An acyl carrier protein poses a problem of mixed chemistry. The site considered here combines a patch of hydrophobic side chains with a largely acidic rim, so a binder has to cover the one without stranding charges on the other. The target was an acyl carrier protein from Pseudomonadota, and the binder was a helical miniprotein of 74 residues.

Target sequence: MNASDLDKVRGFVAGMLRDHDDHGAFSDSESLIKVGRLDSLSVVKLVTFLEGDFAVDFGEVEFDPQRLDSVNGIAAVIEEYRALH

Starting binder: NSRRRLKISEEEFERAKRRFKEEFDADNDDLLYFVWRNLLPASDEKAERIIEFFEEEHRELLREFLEELRRLAQ

Here is the predicted structure of the unmutated complex.
Amino acid sequence: MNASDLDKVRGFVAGMLRDHDDHGAFSDSESLIKVGRLDSLSVVKLVTFLEGDFAVDFGEVEFDPQRLDSVNGIAAVIEEYRALH
Amino acid sequence: NSRRRLKISEEEFERAKRRFKEEFDADNDDLLYFVWRNLLPASDEKAERIIEFFEEEHRELLREFLEELRRLAQ
């Protein structure tokens, strides 16, 4: 994944955190949902973002919320989809 | 893989969404869209596992709308 794509993912995550009134820093490997910084509604928004901005088809890539728990996990889902195409 | 063959069209989804929001006094567009795009195409077992990921307060809405879309798809 190139740096521009990764910056899009980081920017979207930062936006969701701000919507939860969370202005704290985060790393690419850091858990976001399991630790309670984001919630299940955030996963819904992530799915829509991946479908819209990265054309991910969750009929082809298995939907698993645990994979969307960090920037690196989100990036891996995008890369898995790209490897199929 | 059933996602590419949506059981309900976007137009039918939008009508069902409007009726459901009125009936349940709900304002949860993102959740209802998620049901249509991701739960309706899934097997019953997978859909339930996904619903269980959500907080309890959202599970009833997800199940009710999924049931409604399933009825419309028949």

Nothing was measured in a laboratory: all structures were computed, and each effect was judged from a model's assessment of the interface. Every mutant was built on the best design up to that point, called the parent, and compared with it. Below, target residues are always identified as such, and all others belong to the binder.

In the starting complex, L31, F34, F54 and H58 lay along the target helix bearing S40, L41 and V44. F53 reached target S40, V43 and P65, while F34 and I50 met target F63 in a loop. At the rim, R3, R4 and K46 formed salt bridges with target carboxylates.

The first mutant, K46A, left the modelled interface about as good as before. Trimming this helix 4 lysine removed its salt bridge to target E62, while a new one appeared between R37 and target E51. The lost pair may have been worth little, as exposed salt bridges often are, or the new one may have compensated. The parent was kept.

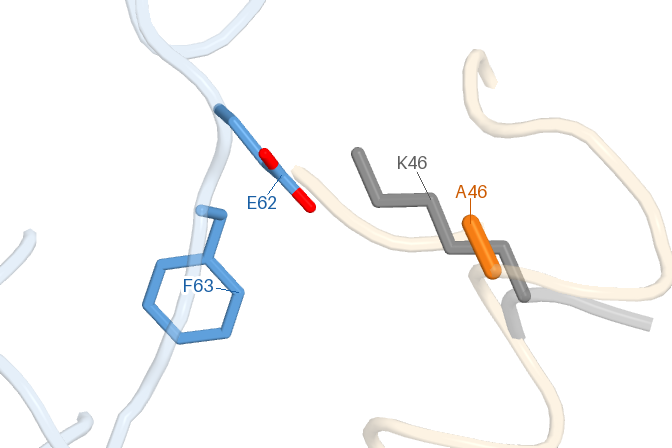
K46A near target E62 and F63, with the old side chain in gray, the new one in orange and target residues in blue. Each close-up shows one of several predicted models, with close polar atoms joined by dashes; the text goes by what most predictions agree on, which may be fewer bonds.

With R3M+F54W+H58F, the modelled interaction got weaker. Methionine in helix 1 kept neither the arginine's salt bridges to target E51 and D57 nor its contact with target F58 and G59. The larger ring at loop position 54 still touched target S40 but exchanged V44 for V43, and the new phenylalanine at 58 stayed on target L41. The loss could not be assigned to any one replacement.

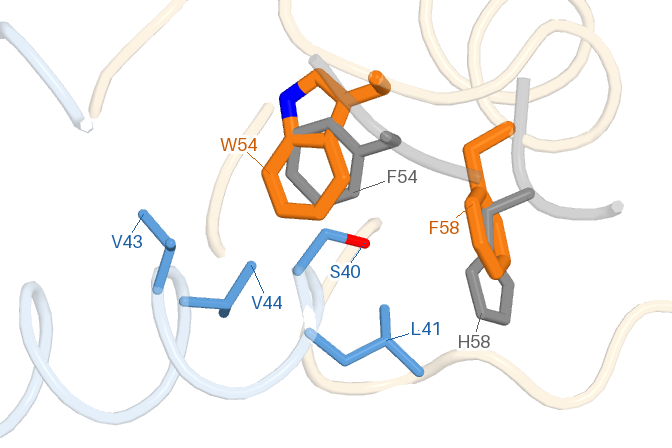
F54W and H58F beside target S40, L41, V43 and V44.

R37Y brought no appreciable predicted change. The arginine in helix 3 had only grazed target E51, and the tyrosine rested against it. Laying a ring beside that carboxylate apparently offered no net advantage, and arginine stayed.

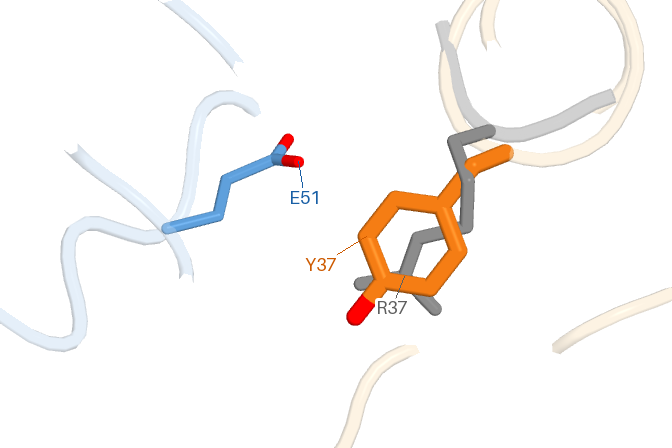
R37Y next to target E51.

F34L+K46N+F53M was far less likely to bind, by the model. In the parent, F34 had covered target V44 and F63, K46 had paired with target E62, and F53 had covered target S40, V43 and P65. The mutant could not be placed reliably, so its contacts could not be read. Since position 46 had tolerated alanine, suspicion fell on the loss of the aromatic rings.

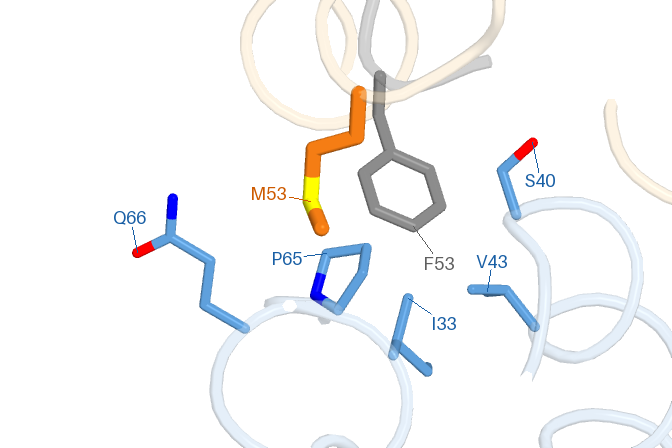
F53M with target I33, S40, V43, P65 and Q66.

The modelled interface deteriorated with N1K+Y33H+F53L. Positions 1 and 33 gave up only glancing contacts, the former with target G59 and E60, the latter with target T48 and E51. Leucine at 53, in helix 4, kept target P65 but no longer reached target S40 or V43, although E55 now leaned on that serine. The smaller reach of leucine was a plausible cause, though it was not tested alone.

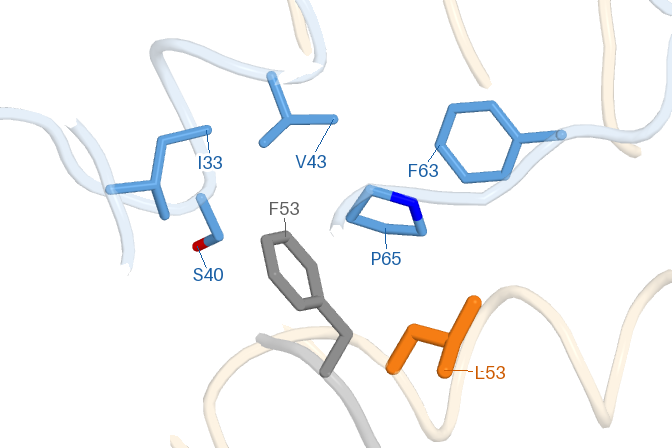
F53L among target I33, S40, V43, F63 and P65.

R3H was about as likely to bind as the parent, by the model. Histidine made no lasting contact, so the salt bridges to target E51 and D57 disappeared at no evident cost. This suggested that the earlier loss with R3M+F54W+H58F owed more to position 54 or 58. The starting design remained the parent.

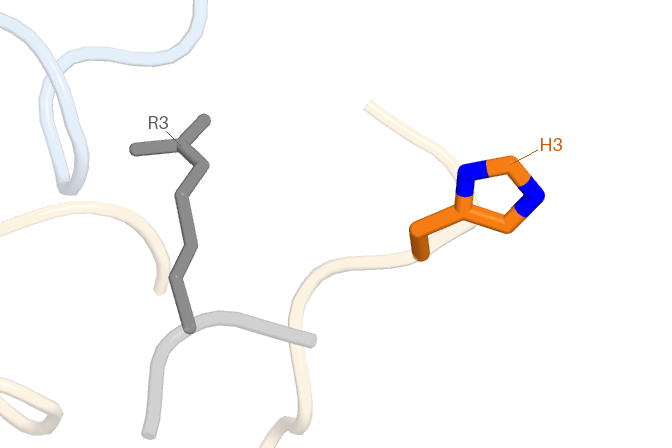
R3H, with the old binder laid onto the new pose and no target residue close enough to draw.

A42L produced a predicted gain and became the parent. Neither alanine nor leucine at this loop position touched the target consistently in that comparison, so the contacts did not explain the result.

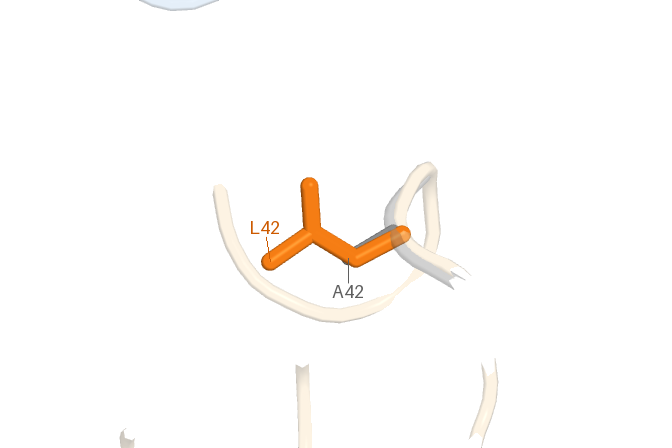
A42L, with no target residue close enough to draw.

The modelled interaction got stronger with A26V+D30E+H58W, and all three replacements were carried forward. Aspartate at 30, in helix 3, had only brushed target V44 and K45. Glutamate, longer by one methylene, lay against both, formed a salt bridge with that lysine and hydrogen-bonded to target T48. Tryptophan in helix 5 kept the contact with target L41, V26 stayed off the interface, and F34 gained target V47. The glutamate's reach offered the clearest explanation, but the gain belonged to the set.

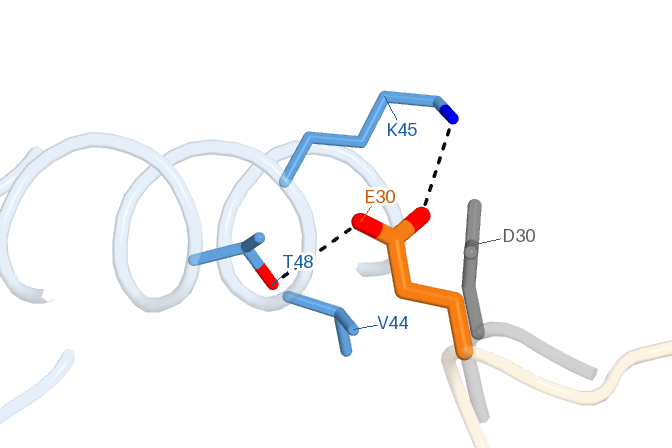
D30E facing target V44, K45 and T48.

E30Y gave a predicted loss. The tyrosine lay against target L41, V44 and K45, but the salt bridge to K45 and the hydrogen bond to target T48 were gone. Farther away, K46 lost target E62 and I50 lost target P65. As a single replacement, it suggested that a broad ring could not make up for a well-placed carboxylate.

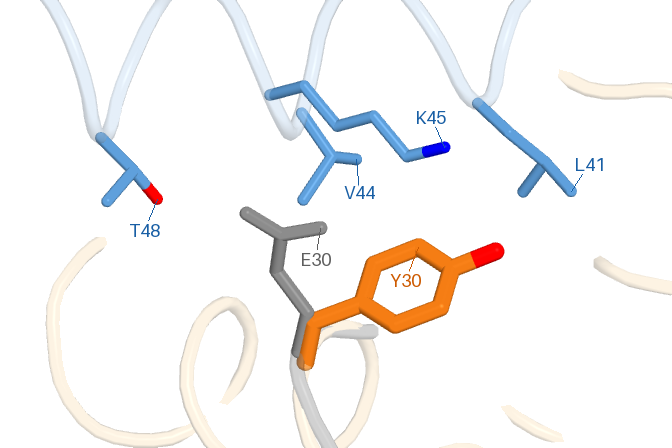
E30Y against target L41, V44, K45 and T48.

With E30Y+F53I+F54M, the modelled interface deteriorated sharply, and no dependable binding arrangement emerged. Besides the glutamate, this mutant removed the neighboring rings that had covered target S40, L41, V43, V44 and P65. The loss exceeded that of E30Y alone, which implicated one or both phenylalanines.

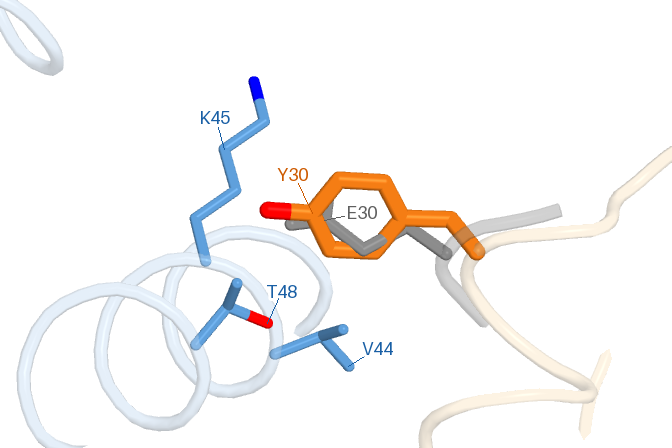
E30Y with target V44, K45 and T48.

N1K+N38E+W58Y was less likely to bind, by the model. Asparagine at 38, in helix 3, had hydrogen-bonded to target E51. Glutamate touched target V47 but brought a negative charge close to target E51, probably an unfavorable pairing. Tyrosine at 58 still met target L41, and position 1 remained marginal. Elsewhere, R4 gained a salt bridge to target D57 and F34 lost target V47. The parent was unchanged.

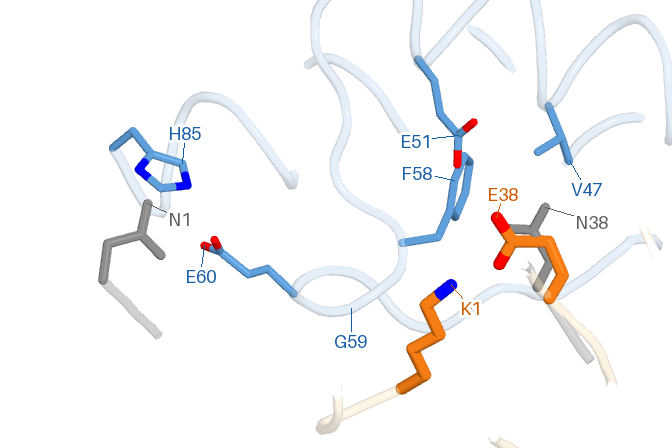
N38E and N1K with target V47, E51, F58, G59, E60 and H85.

The modelled interface improved with L6E+K17M+N38A, which became the parent. Positions 6 and 17 had no stable target contact before or after. Alanine at 38 gave up the hydrogen bond to target E51 and settled against target V47 and F63. Meanwhile R37 formed a salt bridge with target E51, E30 pressed closer to target T48, and R4 left target G59. A small nonpolar side chain may have let helix 3 seat more snugly, although the other replacements could have contributed.

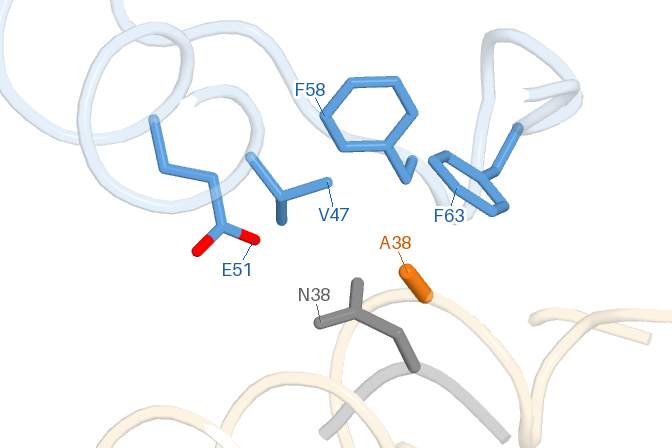
N38A near target V47, E51, F58 and F63.

For R5W+F34L+K46R, the modelled interaction was essentially unchanged, and the parent stayed. Tryptophan at 5 traded a salt bridge with target D57 for a hydrogen bond and nonpolar contact. Arginine at 46 kept the pairing with target E62 but not D64. Y33 gained a hydrogen bond to target E51, while E30 lost its hydrogen bond to target T48 and its close fit against target V44 and K45. Leucine at 34 reached target V44, V47 and F63, just as phenylalanine had. That tolerance, albeit in a different parent, pointed toward F53M as the likelier problem in F34L+K46N+F53M.

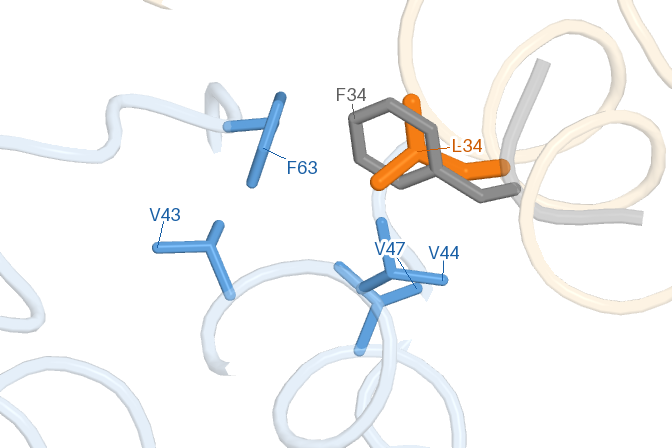
F34L among target V43, V44, V47 and F63.

A38G+F53Y+F54Y caused a large predicted loss, and the model could not settle on a complex. Glycine removed the methyl group that had met target V47 and F63, and it also tends to destabilize helices. The tyrosines added hydroxyls to rings that had sat against target I33, S40, V43, V44 and P65. Either kind of change might have been responsible.

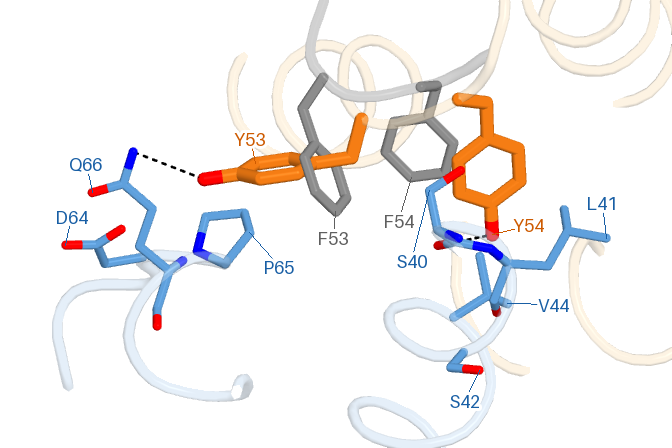
F53Y and F54Y near target S40, L41, S42, V44, D64, P65 and Q66.

E30F made the modelled interaction weaker. Phenylalanine touched only target T48, with no hydrogen bond to it and no salt bridge to target K45, and L39 also lost target F63. This agreed with E30Y: the position appeared to prefer a flexible acid to an aromatic ring.

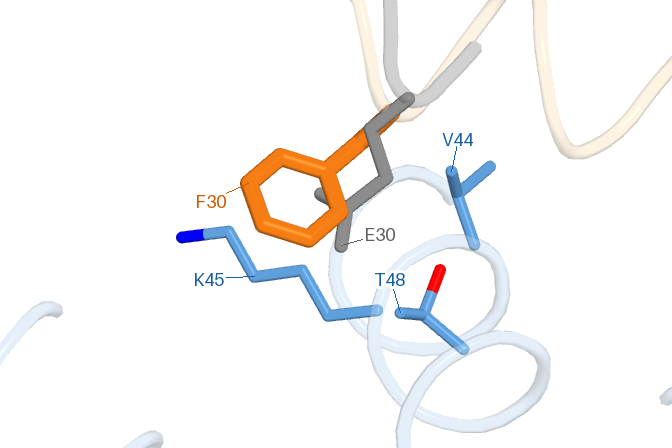
E30F beside target V44, K45 and T48.

R5W+E30R+R37Y made binding much less likely, by the model. Arginine at 30 still lay along target V44 and K45, but it now set a positive charge by that lysine and no longer bonded to target T48. The salt bridges from position 5 to target D57 and from 37 to target E51 vanished. A38 came away from target V47 and F63, and L39 from target F63. R5W and R37Y had each appeared in a neutral mutant, so charge reversal was the leading suspect, though R37 now had a salt bridge to lose.

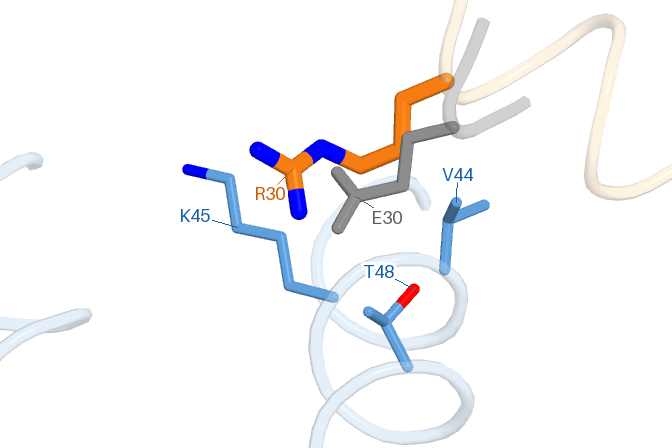
E30R with target V44, K45 and T48.

The predicted loss with R5T+A38L+F54S was large, and no trustworthy placement of the binder remained. Threonine could not supply the charge that had paired with target D57, and serine removed the ring covering target S40 and V44. Leucine may have been too bulky for the space that alanine occupied against target V47 and F63. These effects could not be separated.

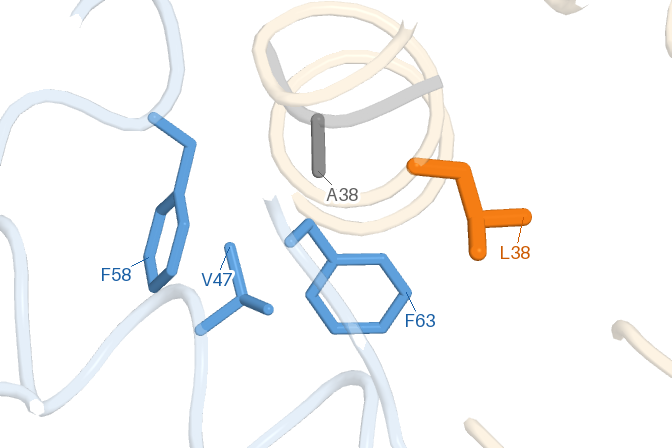
A38L near target V47, F58 and F63, with the mutant laid onto the parent's pose.

The best design overall therefore carried L6E+K17M+A26V+D30E+N38A+A42L+H58W. Its modelled interface was far better than that of the start and was predicted with confidence. In this complex L42 did touch target E62, a contact not evident when the leucine was introduced.

Final binder: NSRRREKISEEEFERAMRRFKEEFDVDNDELLYFVWRALLPLSDEKAERIIEFFEEEWRELLREFLEELRRLAQ

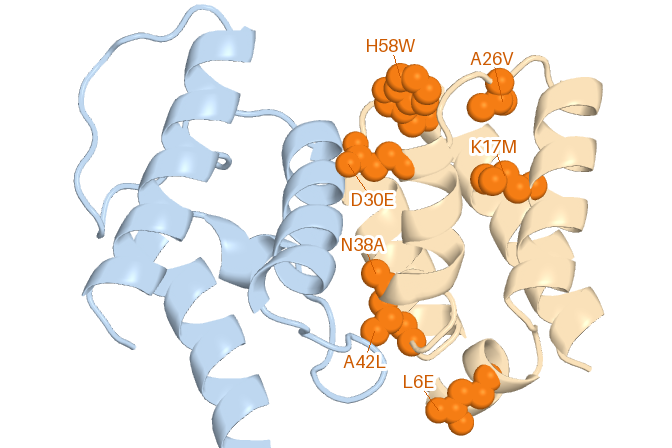
The final complex, with the target in pale blue, the binder in pale orange and side chains that differ from the start as orange spheres.

Taken together, the predictions favored nonpolar cover over target V43, V44, V47, F63 and P65. They favored keeping phenylalanine at 53 and 54, around target S40: every mutant that altered either fared worse, though always alongside other replacements. Position 34 accepted phenylalanine or leucine, with L31, L39 and I50 completing the patch. At 38, facing target V47 and F63, alanine looked best, while glycine, leucine and glutamate appeared only in mutants with predicted losses. Tryptophan at 58 covered target L41 in the best design, but its own contribution was never isolated.

Among polar contacts, the predictions most clearly favored glutamate at 30, able to reach target K45 and T48. R5, R37 and K46 complemented the acidic rim at target D57, E51, E62 and D64, although individual salt bridges there often seemed dispensable. The changes to avoid, by the model, were an aromatic ring at 30 and, less certainly, a positive charge facing target K45, a negative charge beside target E51, or any departure from the paired phenylalanines.